# Mutations in a minibinder against a PIN-family toxin

The surface covered by the binder was formed by target helices bearing both hydrophobic and charged side chains, flanked by short strands and the N-terminal loop. The target was a putative PIN-family toxin component of a bacterial toxin-antitoxin system, and the 92-residue minibinder faced it with its second and third helices. All structures and binding outcomes described here were computed, and none was measured.

Target sequence: MVKVPRDVPAGQMRAVIDTNVFVSGSIRPRGAPGNILRALRDLRFLALVSTPILEELVATLTRPWLQERYGIEDEDVRDLLRLLALRSELVEPTTRIRQCRDPHDDMFLEAAVEGRAARLVSGDADLLAIGSVGDTRIVTPAFFVAELD

Starting binder sequence: DEEEDIEKEIEEMADIFAKIVKSGNPDELQVHLDKAFDKLIRKIIKIAKRSNRSDDDYFDDNDDYKEIIALLIKQTFIFIKIAVKIADKSLQ

Backbone model:
């Protein structure tokens, strides 16, 4: 069931979430990644997404080996996409950033800069080692959850 | 070809949505948003699973599926954001 949401409150924390955090939270709802999904559902922050980020998320969660290993059903993927459609802002980066060891991960930096994210949330050591991009601070899921209190 | 089908489906959903907004019935609007959203999301997942089924040495069609998935995702999210804003204003 899709509810028609209200506008997101002004001054809300703006964050880009690494796709691996969404995947981890879908697999194991307990822990920091699961708490981030719960916080998003509860409007505790505004998620920023881009088309490449959403593509990666869908591609990963629909891989047969991952669905079979962790029991992820198509309904779970649909529920996550509903949540993101209702609780996120879609950004379209126009400026390329080339900082990550894995160039595929540059898309998170691009979305963060374009969307003026306060945070980029990731457990990836390579992203965390960058520290920040523009005004965006790169933080762990645990740090982000603690901060949303 | 698949891009044309997606674009037509989204146009049809937008036309239906516009008619329902004119009626001003909030229950009917919510039902149609639920149906349109579910249909678009199911199509996204269906196409993504086709892209993931390449387990042989056949031609590489993954780039074509990725472009289709990207178009569908972008148009779906844009449509939903616009539809929600219009619905919120029309119910006030």

Each mutant was made from the running best, initially the starting design, and compared with it. Mutations always refer to the binder, and target residues are identified as such.

## 1. L33E and K74S

Predicted binding was reduced by L33E with K74S. On helix 3, K74 had formed a salt bridge with target E92, whereas the short, neutral serine only grazed target T51 and L90. Position 33, on helix 2, had no stable contact in either form. The lost charge pair was a plausible cause, although the mutations were not separated.

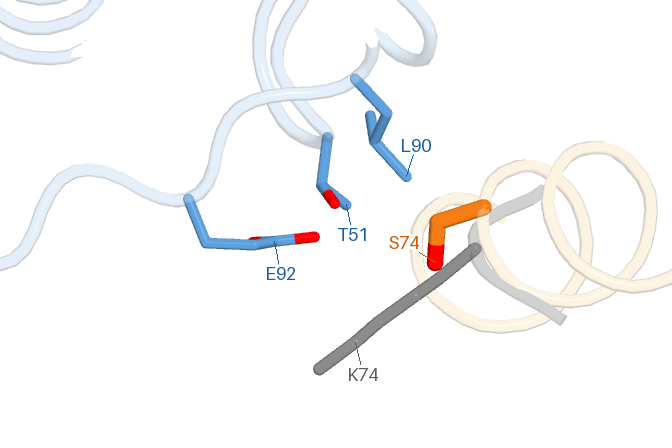
K74S near target T51, L90 and E92, with the old side chain in gray, the new one in orange and target residues in blue. The close-ups each come from a single predicted structure, whose polar contacts are dashed; the text follows the consensus of the predictions, so the two can differ.

## 2. R42K and I44F

R42K and I44F, both on helix 2, were predicted to be very harmful. R42 had lain near the similarly charged target R78, and I44 against target V58. The mutant could not be placed reliably on the target, so its contacts offered no explanation. Since lysine preserved the charge, the bulkier phenylalanine was the likelier suspect.

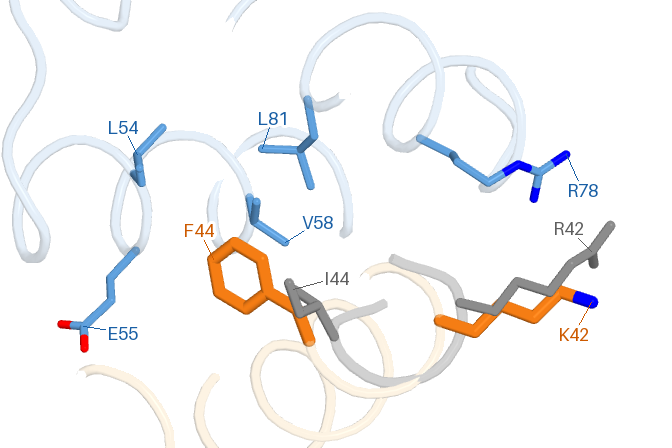
I44F and R42K with target L54, E55, V58, R78 and L81.

## 3. Q30E and F77W

With Q30E and F77W, predicted binding was essentially unchanged. F77 had rested on target L54, L84 and A85; tryptophan kept these, reached target V49 and L90, and hydrogen-bonded to target S88. E30 lay against target K3 and V4 but lacked the glutamine's hydrogen bond to the backbone of target V2. Gains and losses may have cancelled, and the starting design was kept.

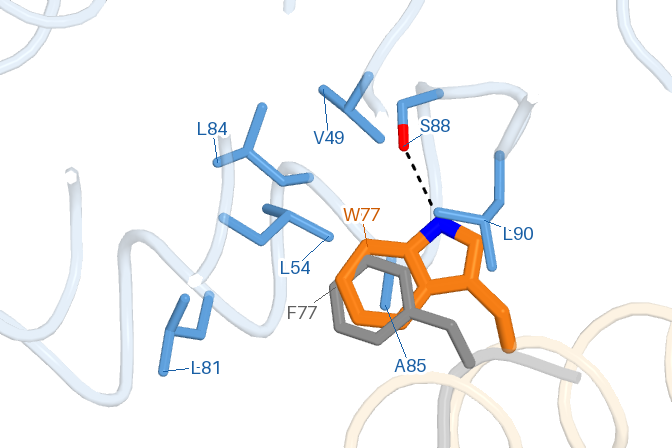
F77W among target V49, L54, L81, L84, A85, S88 and L90.

## 4. I80A and D88S

The helix 3 mutations I80A and D88S improved predicted binding. I80 had only brushed target A85 and L86, but the smaller alanine settled against target A85, while F77 extended its contacts to target V49 and L90. Serine removed a negative charge from beside target D7 and lightly touched target R6. Closer seating of the helix, relief of repulsion, or both could account for the gain. This mutant became the running best.

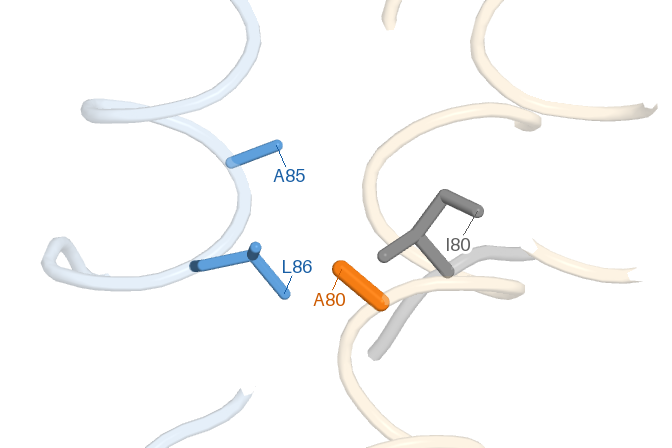
I80A beside target A85 and L86.

## 5. D34G and I73Y

D34G combined with I73Y was predicted to be harmful. In the running best, D34 formed a salt bridge with target R82, which glycine could not replace. Tyrosine retained the contact of I73 with target L54 and added target T51 and E55. This broader contact may have been outweighed by the missing bridge or by glycine's tendency to destabilize helices.

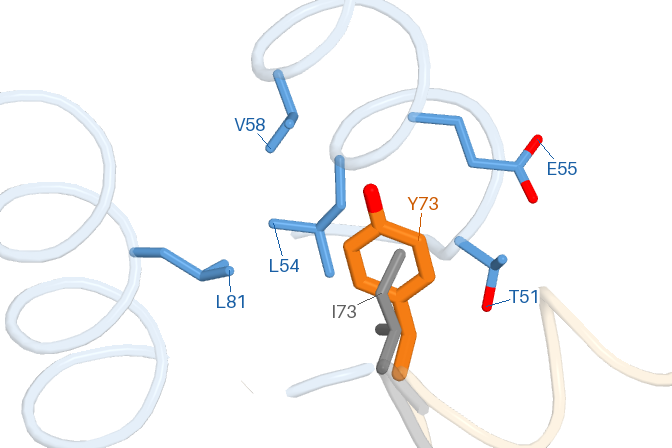
I73Y with target T51, L54, E55, V58 and L81.

## 6. F37R and F77L

Predicted binding fell when F37R and F77L were introduced. F37 had lain against target R82 and L86; arginine lost the leucine and brought its positive charge next to target R82. L77 still met target L54, A85 and L90 but no longer reached V49 or L84. Repulsion and reduced hydrophobic coverage could both have contributed.

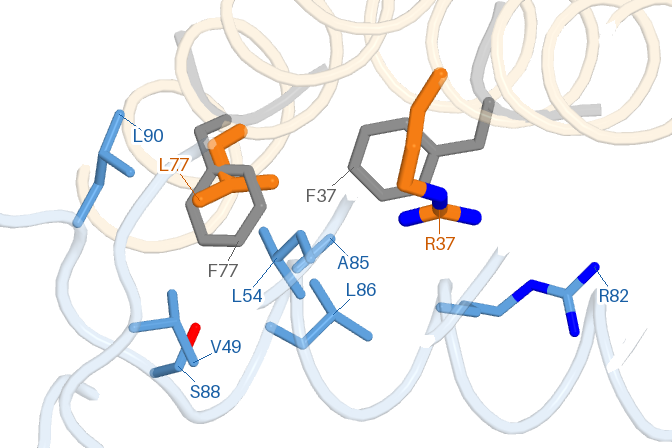
F77L and F37R with target V49, L54, R82, A85, L86, S88 and L90.

## 7. L33F and A48L

L33F and A48L together reduced predicted binding. A48 had been in slight contact with target V58 and T62, whereas leucine pressed against target E55 and V58. Meanwhile, I44 left target V58, I45 left target D74, and N52 lost its hydrogen bond to the backbone of target T62, suggesting that added bulk had shifted helix 2. F33 lacked the leucine's faint contact with target V4.

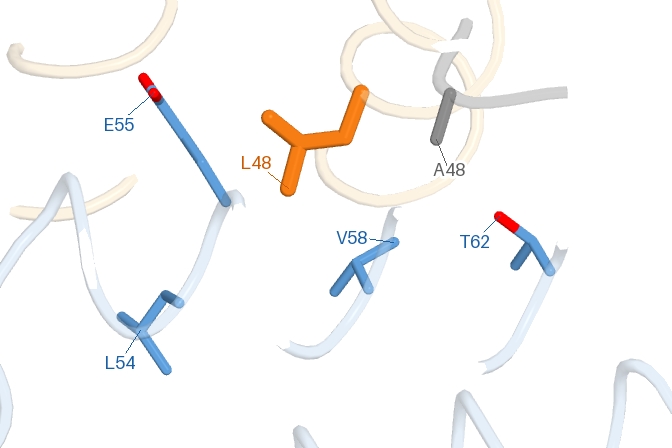
A48L facing target L54, E55, V58 and T62.

## 8. I41L and I45W

A large reduction in predicted binding followed I41L and I45W. L41 kept the isoleucine's partners, target R78, L81 and R82. I45 had nestled against target D74, V77 and R78; tryptophan abandoned R78, reached target T62 and Q67, and hydrogen-bonded to target D74. The large ring appeared to intrude on its neighbors, since K49 no longer lay against target T62 and D74, and N52 lost its bond to the target T62 backbone.

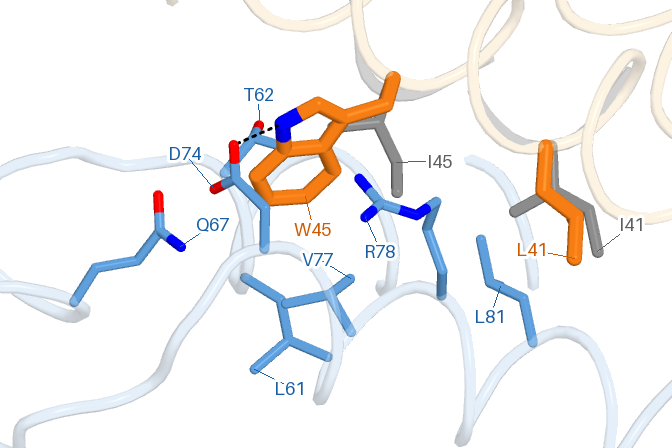
I45W and I41L with target L61, T62, Q67, D74, V77, R78 and L81.

## 9. A80L and V84E

A80L with V84E was predicted to be strongly harmful. Leucine lost the alanine's contact with target A85. V84 had covered target V4 and P5, a nonpolar patch poorly suited to a carboxylate, and glutamate merely skimmed target L86. F77 also withdrew from target V49 and L90, consistent with displacement of helix 3. Salt bridges gained by D38 and K74, to target R78 and E92 respectively, did not compensate.

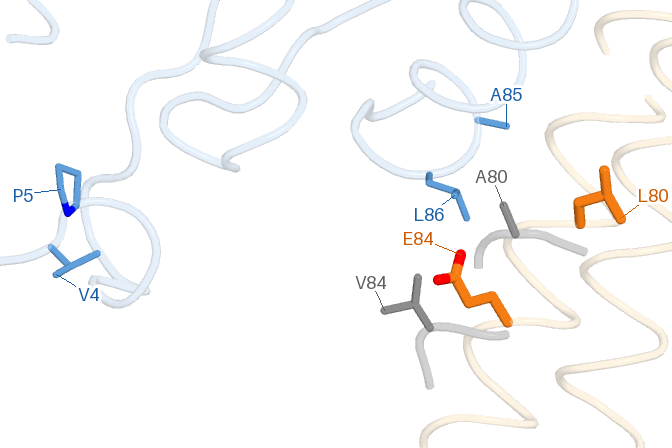
V84E and A80L with target V4, P5, A85 and L86.

## 10. R42E and A70E

R42E and A70E were predicted to be harmless as a pair, though not helpful. E42 removed the positive charge beside target R78 but kept little contact with it. A70 had only grazed target T51 and E55; glutamate leaned on the threonine and brought a like charge near target E55. One repulsion may simply have replaced another, and neither mutation was retained.

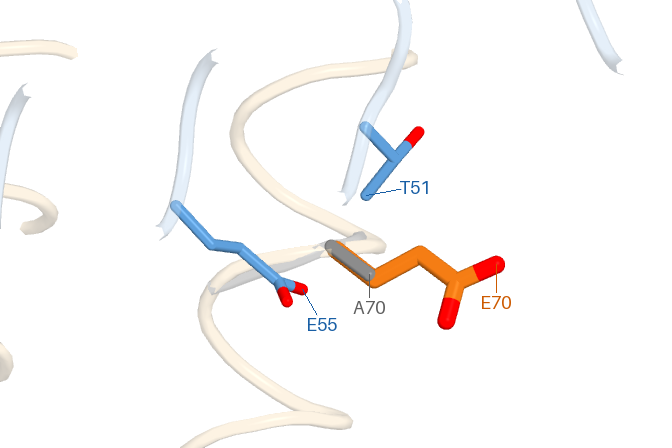
A70E beside target T51 and E55.

## 11. K66S and K74R

Predicted binding was improved by K66S and K74R on helix 3. K66 had scarcely met target E55, whereas serine hydrogen-bonded to it. K74 had by then only marginal contact with target T51, L90 and E92, and arginine restored the salt bridge to E92, perhaps through its longer reach and broad charged group. Q30 also regained its bond to the backbone of target V2. Credit could not be divided, and both mutations entered the running best.

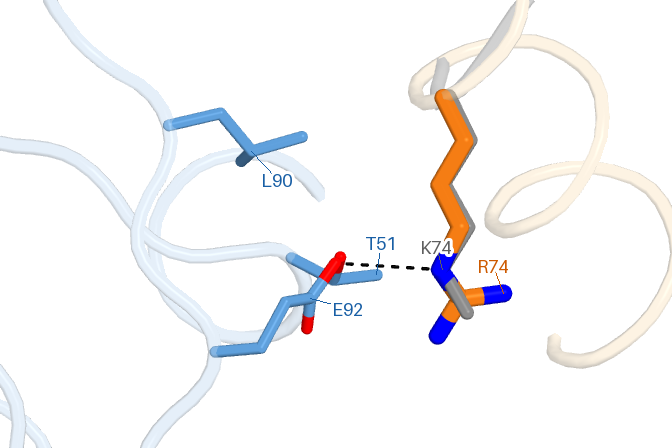
K74R with target T51, L90 and E92.

## 12. K49R and S51K

The helix 2 pair K49R and S51K lowered predicted binding. Arginine preserved the lysine's salt bridge with target D74 and added hydrogen bonds to target Q67 and the target T62 backbone. K51 paired with target E55, where serine had had no regular partner. However, P26, L33 and I45 parted from target R6, L86 and D74, respectively, so the local gains may have come at the cost of the overall fit.

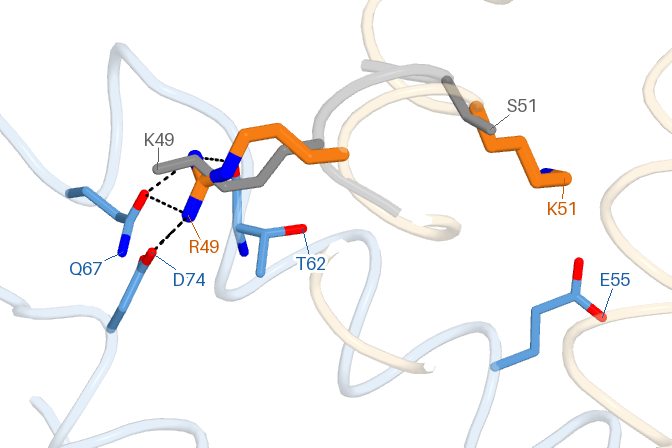
K49R and S51K with target E55, T62, Q67 and D74.

## 13. F37E and N52H

F37E together with N52H was predicted to be harmful. F37 had covered target R82, A85 and L86, but glutamate kept only a slight contact with L86 and formed no salt bridge to R82. Histidine spread onto target P64 and retained the asparagine's hydrogen bonds, except that to the target T62 backbone. As with F37R, the result suggested that a charge was a poor substitute for the ring.

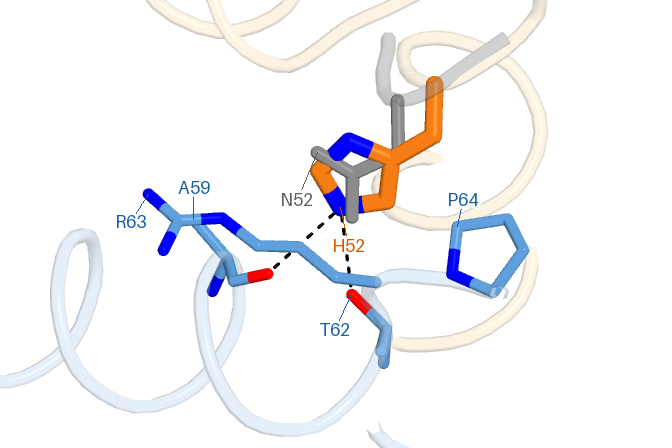
N52H with target A59, T62, R63 and P64.

## 14. V31A and D38V

Predicted binding was sharply reduced by V31A and D38V. Position 31 had no lasting contact before or after, and valine lost only the weak contact of D38 with target R82. D34 gained a salt bridge to that arginine, while P26, Q30 and L33 lost contacts with target R6, K3 and L86. The small changes at the mutated sites did not explain so large an effect.

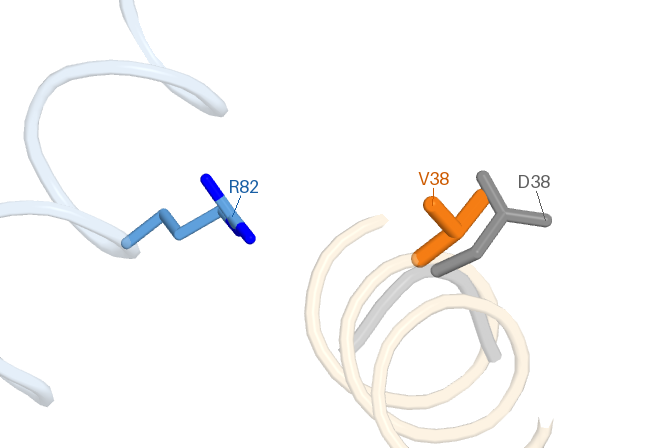
D38V near target R82.

## 15. K43I and S90L

K43I and S90L reduced predicted binding. Neither position, on helices 2 and 3 respectively, engaged the target consistently in either form. P26 and Q30 lost contacts with the target's N-terminal loop, hinting at an indirect effect of these hydrophobic substitutions, but the cause remained unclear.

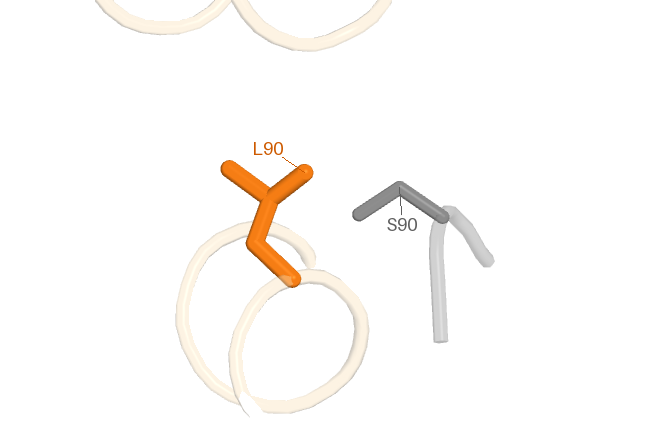
S90L, shown by laying the old binder onto the new pose, with no target residue close enough to be drawn.

## 16. K49R and A80L

The combination of K49R and A80L was predicted to be very harmful. R49 kept the salt bridge with target D74 and added a hydrogen bond to the target T62 backbone. Leucine remained against target A85, as alanine had been, but P26 and Q30 lost contacts with the target's N-terminal loop. Both mutants containing A80L fared very poorly, suggesting little room at this position, although the mutation was never tested alone.

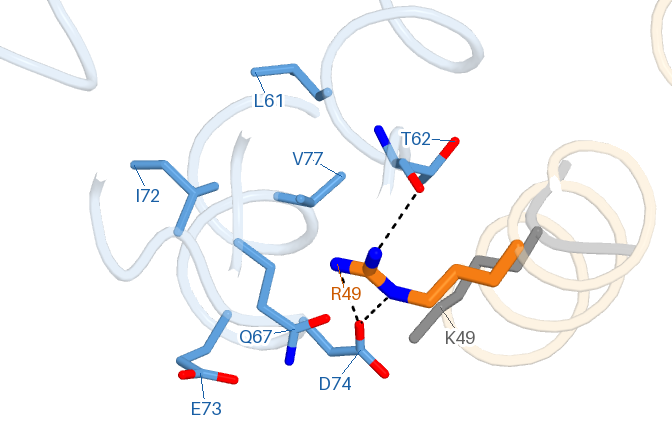
K49R with target L61, T62, Q67, I72, E73, D74 and V77.

## The final design and the target's preferences

The best design overall was mutant 11, carrying K66S, K74R, I80A and D88S. Its interface was modelled with confidence, and its predicted binding was greatly improved over the start.

Final binder sequence: DEEEDIEKEIEEMADIFAKIVKSGNPDELQVHLDKAFDKLIRKIIKIAKRSNRSDDDYFDDNDDYSEIIALLIRQTFIFAKIAVKIASKSLQ

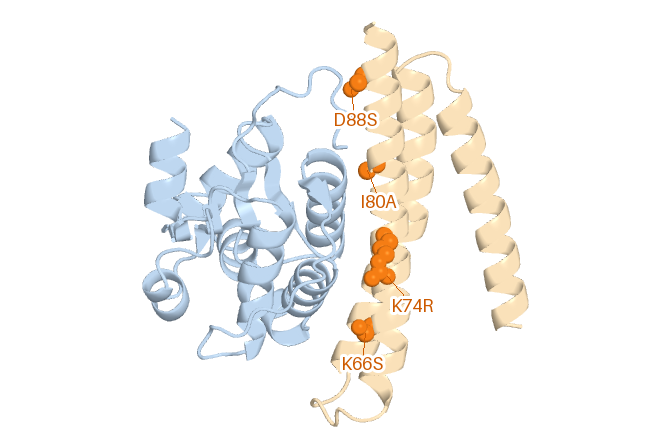
The final complex, with the target in pale blue, the binder in pale orange and side chains that differ from the start as orange spheres.

Because mutations came in pairs, preferences at single positions remained inferences. The predictions favored a hydrophobic center, with binder F37 over target R82, A85 and L86, and an aromatic residue at binder position 77 on the patch around target L54 and L84. Medium-sized aliphatic residues suited binder positions 41, 44 and 45, facing target V58, V77 and L81, as did a small alanine at 80 against target A85 and valine at 84 against target P5.

Around this center, the favored design paired binder K49 and R74 with target D74 and E92. Neutral polar binder residues supplied hydrogen bonds: Q30 to the target's N-terminal backbone, N52 to target A59 and T62, and S66 to target E55. Binder position 88, near target D7, was uncharged.

The predictions argued against extra bulk at binder positions 44, 45, 48 and 80, charges at 37 and 84, and removal of the aspartates at 34 and 38 near target R82. Above all, they favored keeping both helices seated along their length over gaining contacts at a single site.